Student: Which surface of the target, a Spo0E-like sporulation regulatory protein from Clostridia, does this antibody Fv cover?

Target: MSKIVNITSKEDKDQKLQDIANSLQELKDVMAEVIEAYEEDNADSRKMDTLTEALDALEDAYEAVSDVLLEEL

Starting design: VH: EVQLVQSGAEVKKPGSSVKVSCKASGGTFRAFYISWVRQAPGQGLEWMGGIDLFSGTTNYAQKFQGRVTITADESTSTAYMELSSLRSEDTAVYYCARGLRRKESRLFASWGQGTLVTVSS VL: NFMLTQPHSVSESPGKTVTISCTRSSGNSRLRKAYWYQQRPGSAPTTVIYRNDKRFSGVPDRFSGSIDSSSNSASLTISGLKTEDEADYYCQSRDYVRSQYVFGGGTKLTVL

Folding the sequences together gives this model.
């Protein structure tokens, strides 16, 4: 019981970080699709700027999580 | 520091393919984003595509979509760019470049020495 | 994709100041982050400025960068020009939506 929890707890956090990185990549892809849709509708530049800023932040988060997993600190 | 060393110059016939290698030393290979950038004689820099070595995801410039394939071999710390259906206008120096991921992401911090590919009949 | 437009060439005398512009083509998004590279004849490019205004390691403080959202442009400024600054200069940015990297056409700097 406790040894399973300890082993899972260590691998669990690395696996959770990997899952987070994978989810961030998926969110980046979906956000890009959303921004393309707004671009097609000629959304104003402030809206486009703000959405692009959100996508940039998703990319930064992805790279930070992956840097931790790779121990590139 | 990270160094990128590319394969030697090549002379190719129209319609053929070329595969240029880029061997990395220093740093953690899986942490790299590797881009390929070319420069025709007397012309500017043109991004062709790249690979995120953490995820294996590739992205290609639309101009080269369908003709370029970028791959990597982690065991040899080497990235590759293959350009097919060569034409005379593909004559250029081909560079590999390493992007910094965090903090300075989207920056090409390290460049290979360049590989001249000449396409002539 | 968007385009980055630079002047084809600029020239100035030693000791003076030059500014090289980099303008993103019209569209719904603004130029957010700009990067600058120096290339001497026969050599690979080297980094000068990253993230708009930060100097890369080893770059003298006479090189500076800026970004102006209202004109959708970035600038590289070189003060106290030296003959060794004679090179081609490229700006670069990222199209986040299309996961593309875009280079400007390059600017040849001549130091007379």
């Amino acid at each position: 019981m406790s040894k399973i929890v300890n082993i899972t707890s260590k691998e669990d956090k690395d696996q959770k970080l990997q899952d987070i990185a994978n989810s961030l990549q998926e969110l980046k892809d979906v956000m890009a699709e959303v921004i393309e849709a707004y671009e097609e509708d000629n959304a104003d530049s402030r809206k486009m700027d703000t959405l692009t800023e959100a996508l940039d932040a998703l990319e930064d988060a992805y790279e930070a999580v992956s840097d931790v997993l790779l121990e590139e600190l | 520091e990270v160094q990128l060393v590319q394969s030697g110059a090549e002379v190719k016939k129209p319609g053929s393919s070329v595969k240029v290698s880029c061997k990395a030393s220093g740093g953690t290979f899986r942490a790299f984003y590797i881009s390929w950038v070319r420069q025709a004689p007397g012309q500017g820099l043109e991004w062709m595509g790249g690979i995120d070595l953490f995820s294996g995801t590739t992205n290609y410039a639309q101009k080269f979509q369908g003709r370029v394939t970028i791959t990597a071999d982690e065991s040899t710390s080497t990235a590759y760019m293959e350009l097919s259906s060569l034409r005379s206008e593909d004559t250029a120096v081909y560079y590999c470049a390493r992007g910094l991921r965090r903090k300075e992401s989207r920056l090409f911090a390290s460049w290979g020495q360049g590989t001249l590919v000449t396409v002539s009949s | 994709n968007f385009m980055l437009t630079q002047p084809h060439s600029v020239s100035e005398s030693p000791g003076k100041t030059v500014t090289i512009s980099c303008t993103r083509s019209s569209g719904n998004s603004r130029l957010r982050k700009a990067y600058w590279y120096q290339q001497r004849p026969g050599s690979a490019p080297t980094t000068v400025i990253y993230r708009n205004d930060k100097r890369f390691s080893g770059v003298p403080d006479r090189f500076s960068g800026s970004i102006d959202s209202s004109s959708n442009s970035a600038s590289l400024t070189i003060s106290g020009l030296k003959t060794e600054d004679e090179a081609d200069y490229y700006c670069q940015s990222r199209d986040y939506v299309r996961s593309q990297y875009v280079f400007g056409g390059g600017t040849k700097l001549t130091v007379l």

Tutor: A largely helical surface, rich in acidic side chains, with some hydrophobic patches. All structures and outcomes here are computed predictions, not measurements. HC and LC mark the binder's heavy and light chains, each numbered sequentially.

Student: HC R30 rests against target L70. Does HC R30G damage binding?

Tutor: It does; predicted binding suffers greatly. No reliable binding arrangement emerges, perhaps because glycine removes that contact and loosens the loop.

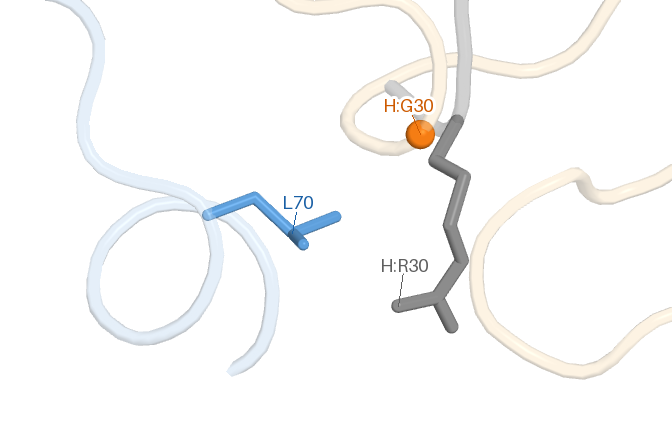
HC R30G beside target L70, with the old side chain gray, the new one orange and target residues blue. Only one of the repeated predictions is pictured each time, with dashes for its possible hydrogen bonds; a bond that most other predictions lack is treated as absent in the text.

Student: Gain, loss or no change from HC R30M, replacing the same arginine against target L70?

Tutor: A predicted loss. The complex is again uncertain, but a long nonpolar chain seems an inadequate substitute for arginine.

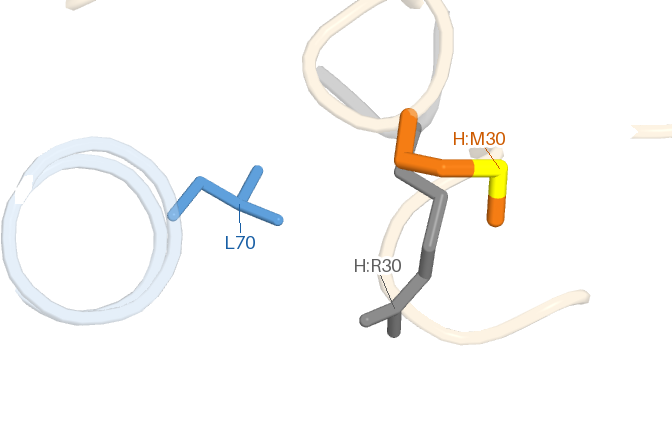
HC R30M beside target L70.

Student: HC R106 forms salt bridges with target D56, E59 and D60. Would HC R106H be expected to raise or lower binding?

Tutor: Raise it greatly, by prediction, making this design the running best. Histidine gives up the bridges and hydrogen-bonds to target E59. A shorter side chain may fit more comfortably, but the contacts alone don't explain the gain.

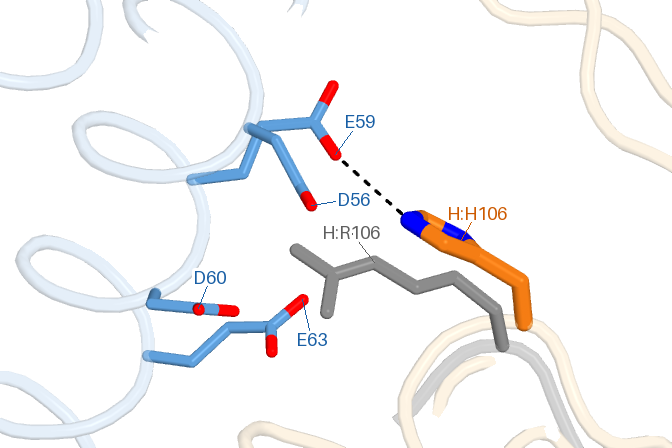
HC R106H with target D56, E59, D60 and E63.

Student: HC F54 lies against target Y62, S66, L69 and L70. Assess whether HC F54H damages binding.

Tutor: It does; modelled binding falls sharply, and the binder cannot be placed reliably. Histidine is probably too polar for this largely hydrophobic patch.

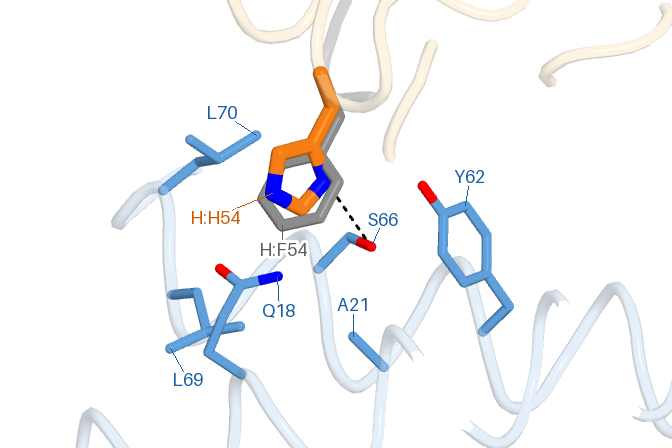
HC F54H with target Y62, S66, L69 and L70.

Student: LC R30 touches target D49. Gain, loss or no change from LC R30L?

Tutor: A predicted gain, so leucine joins HC H106 in the running best. It also touches target D49, leaving the improvement unexplained.

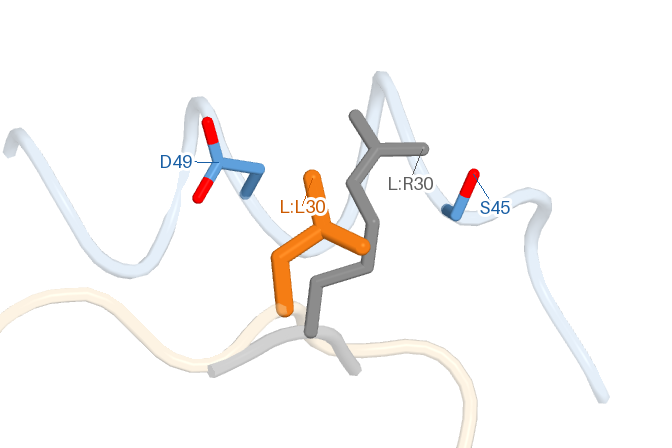
LC R30L with target S45 and D49.

Student: HC A31 touches target E72, while LC S29 grazes target M48 and T52. Would HC A31V with LC S29T raise or lower binding relative to the running best?

Tutor: Lower it greatly, the prediction says. Valine contacts target L70 and E72, threonine skims target E39, M48 and T52, and LC R98 loses its salt bridge to target E39. The branched side chains may shift the loops, but neither replacement can be singled out.

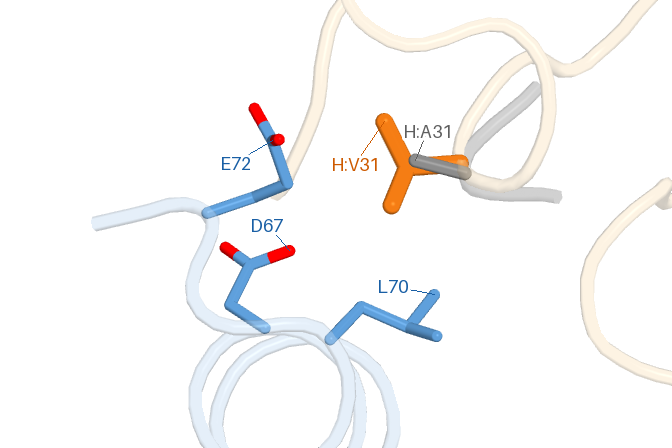
HC A31V with target D67, L70 and E72.

Student: LC L30 touches target D49, and LC K33 forms a salt bridge with target D56. Do LC L30R and LC K33F together damage binding?

Tutor: They don't; predicted binding improves, and both carry forward. The restored arginine touches target D49 and adds a backbone hydrogen bond to it, while phenylalanine only brushes target D56. LC N28 gains a hydrogen bond to target E39's backbone, and LC R32 settles against target D56. The loop may sit better, though this design alone cannot apportion credit.

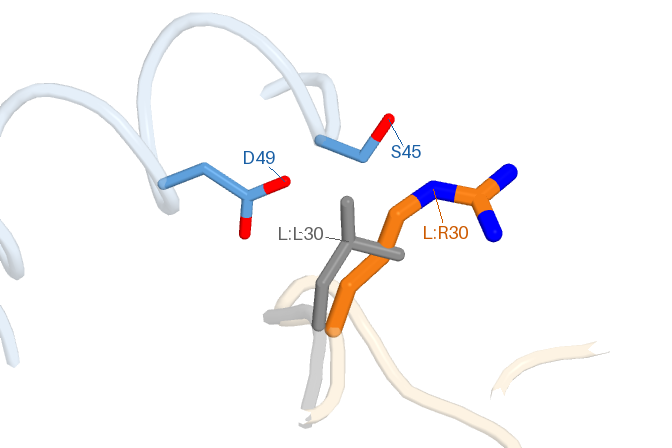
LC L30R with target S45 and D49.

Student: LC S29 now makes only glancing contact with target M48, D49 and T52. Gain, loss or no change from LC S29K?

Tutor: A computed loss. Lysine forms a salt bridge with target E39, but LC N28 loses its hydrogen bond there, and LC Y96 loses contact with target E59. The bridge may cost its neighbours more than it adds.

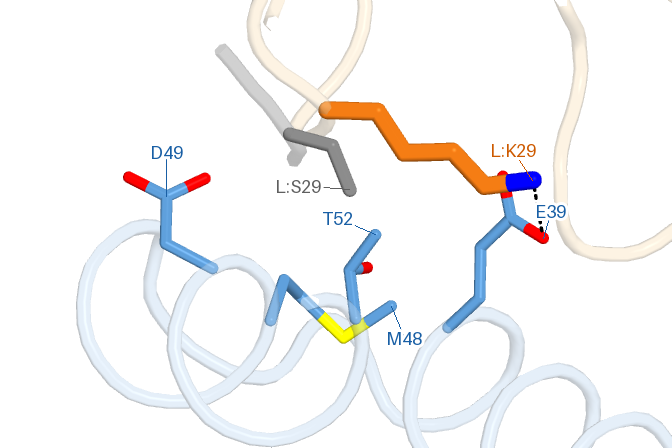
LC S29K with target E39, M48, D49 and T52.

Student: HC R30 touches target L70; HC D52 touches and hydrogen-bonds to target Y62. Would HC R30F with HC D52G raise or lower binding?

Tutor: Lower it steeply, by prediction, with no dependable complex to inspect. Losing the arginine, the hydrogen bond or both could be responsible.

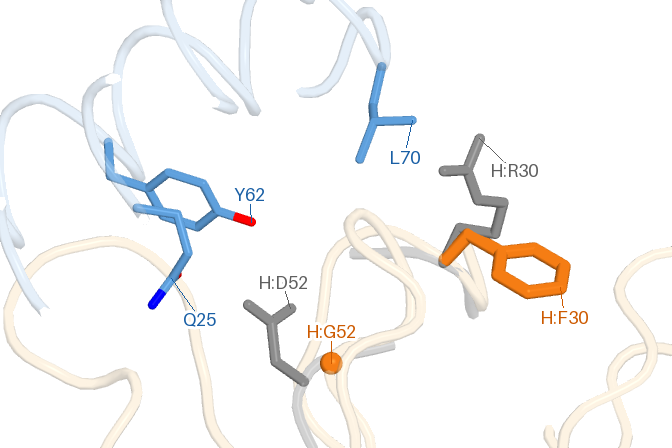
HC R30F and HC D52G with target Q25, Y62 and L70.

Student: HC R102 lies along target E63, A64 and D67, with a backbone hydrogen bond to E63 and a salt bridge to D67. LC R30 holds target D49. Assess whether HC R102L with LC R30K damages binding.

Tutor: It does; expected binding suffers badly. Leucine keeps the backbone bond and touches target D60, E63 and A64, but loses D67. Lysine retains the target D49 contacts and adds S45, while LC N28 leaves target M48. The missing salt bridge is a plausible cause, though not an isolated one.

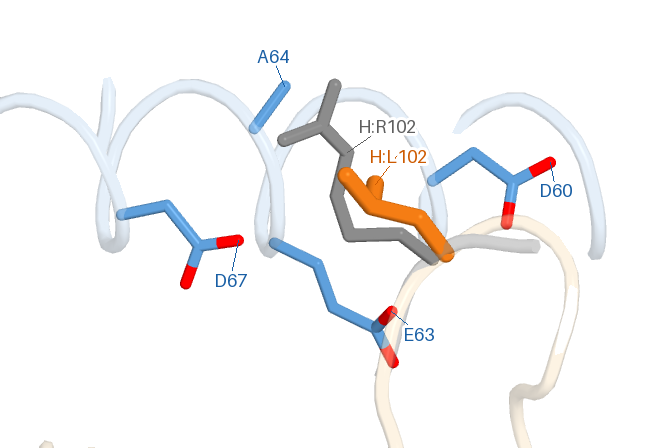
HC R102L with target D60, E63, A64 and D67.

Student: LC R30 touches target D49 and bonds to it through the backbone. With LC F33 present, gain, loss or no change from LC R30L?

Tutor: Essentially no predicted change, so arginine stays. Leucine keeps both interactions, though LC N28 loses its hydrogen bond to target E39. Since either residue serves here, LC K33F probably drives the earlier paired gain.

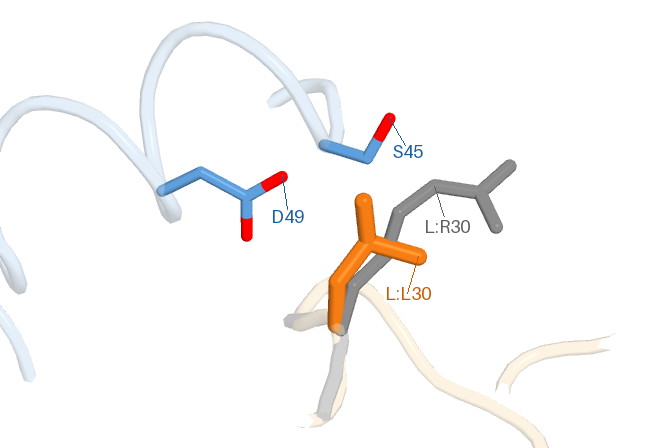
LC R30L with target S45 and D49.

Student: LC R32 contacts target E53 and forms a salt bridge with target D56. Would LC R32K raise or lower binding?

Tutor: Neither; modelled binding is about level, and arginine is kept. Lysine simply rests against target D56, suggesting that this bridge is dispensable.

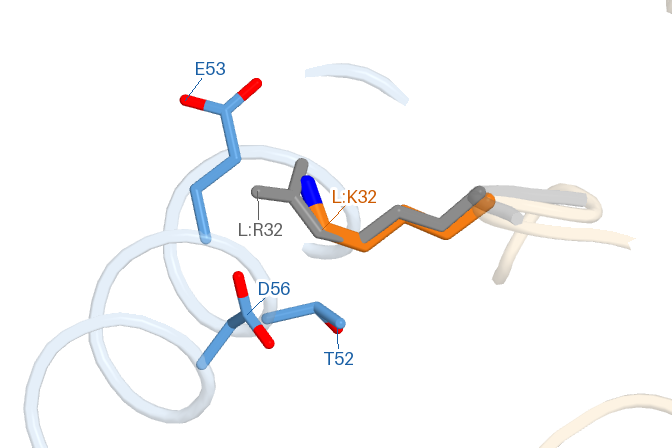
LC R32K with target T52, E53 and D56.

Student: Back at HC F54, which covers target Y62, S66, L69 and L70, does HC F54I damage binding?

Tutor: It does; predicted binding drops severely, without a trustworthy arrangement. As histidine also fares badly, the patch probably needs phenylalanine's combination of size, flatness and hydrophobicity.

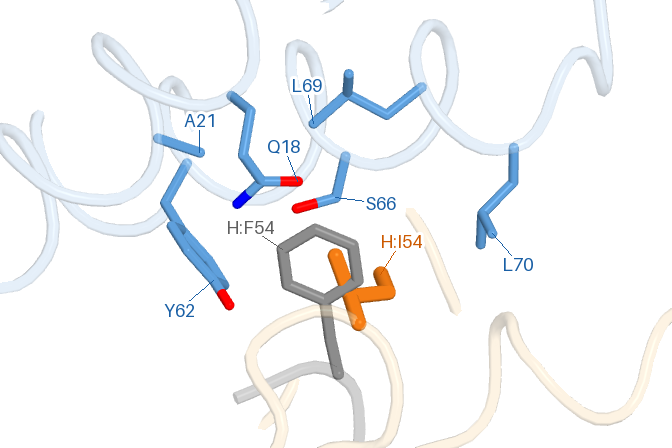
HC F54I with target Y62, S66, L69 and L70.

Student: HC R101 lies against target E63, hydrogen-bonds to its backbone and to target S66, and forms a salt bridge with target D67. Gain, loss or no change from HC R101Y?

Tutor: A large predicted loss. The new contacts are uncertain, but a rigid, neutral ring presumably cannot reproduce that polar network.

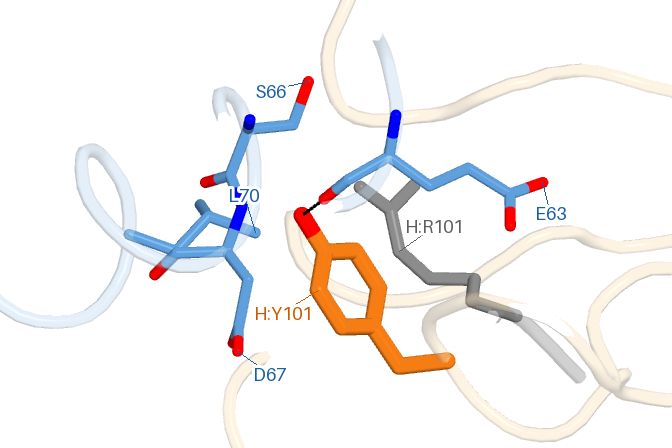
HC R101Y with target E63, S66, D67 and L70.

Student: LC Y96 sits against target T52, D56 and E59, hydrogen-bonding to D56. Would LC Y96R raise or lower binding?

Tutor: Lower it substantially, as modelled. Arginine forms salt bridges with target D56 and E59, but LC R30 loses target D49, and LC R32 trades target E53 for T52. The ring may help position the neighbouring loop.

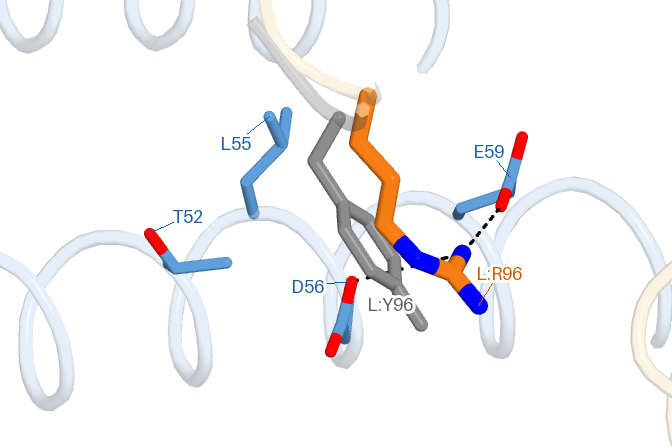
LC Y96R with target T52, L55, D56 and E59.

Student: Which design is best overall?

Tutor: The one carrying HC R106H and LC K33F. It is predicted to bind far better than the start, with a confidently modelled interface.

Final design: VH: EVQLVQSGAEVKKPGSSVKVSCKASGGTFRAFYISWVRQAPGQGLEWMGGIDLFSGTTNYAQKFQGRVTITADESTSTAYMELSSLRSEDTAVYYCARGLRRKESHLFASWGQGTLVTVSS VL: NFMLTQPHSVSESPGKTVTISCTRSSGNSRLRFAYWYQQRPGSAPTTVIYRNDKRFSGVPDRFSGSIDSSSNSASLTISGLKTEDEADYYCQSRDYVRSQYVFGGGTKLTVL

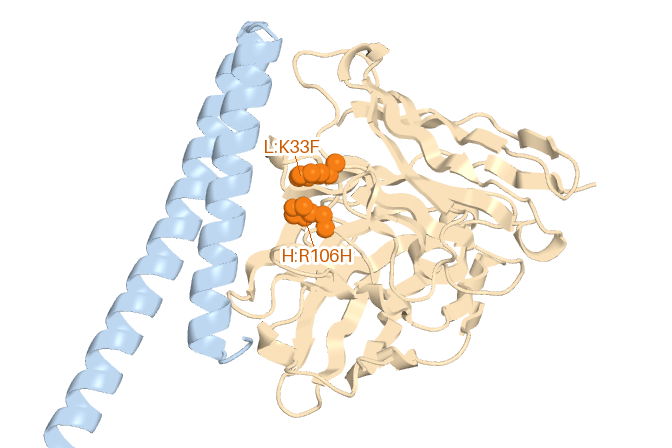
The final complex, with the target pale blue, the binder pale orange, and HC H106 and LC F33 as orange spheres.

Student: What does this target want from a binder?

Tutor: On the heavy chain, the predictions favor phenylalanine at HC 54 on the patch around target L69, arginine at HC 30 beside target L70, and arginine at HC 101, probably also HC 102, facing target D67. HC 106 does better as a compact histidine bonding to target E59.

On the light chain, they favor tyrosine at LC 96 across target T52, D56 and E59, and apparently phenylalanine at LC 33. LC 30 accepts arginine or leucine, LC 32 accepts arginine or lysine, and LC 29 is best left as serine.

Avoid trading away HC F54 or LC Y96, or adding positive charge merely because the target is acidic. New salt bridges at LC 29 and LC 96 come with lost neighbouring contacts and weaker predicted binding.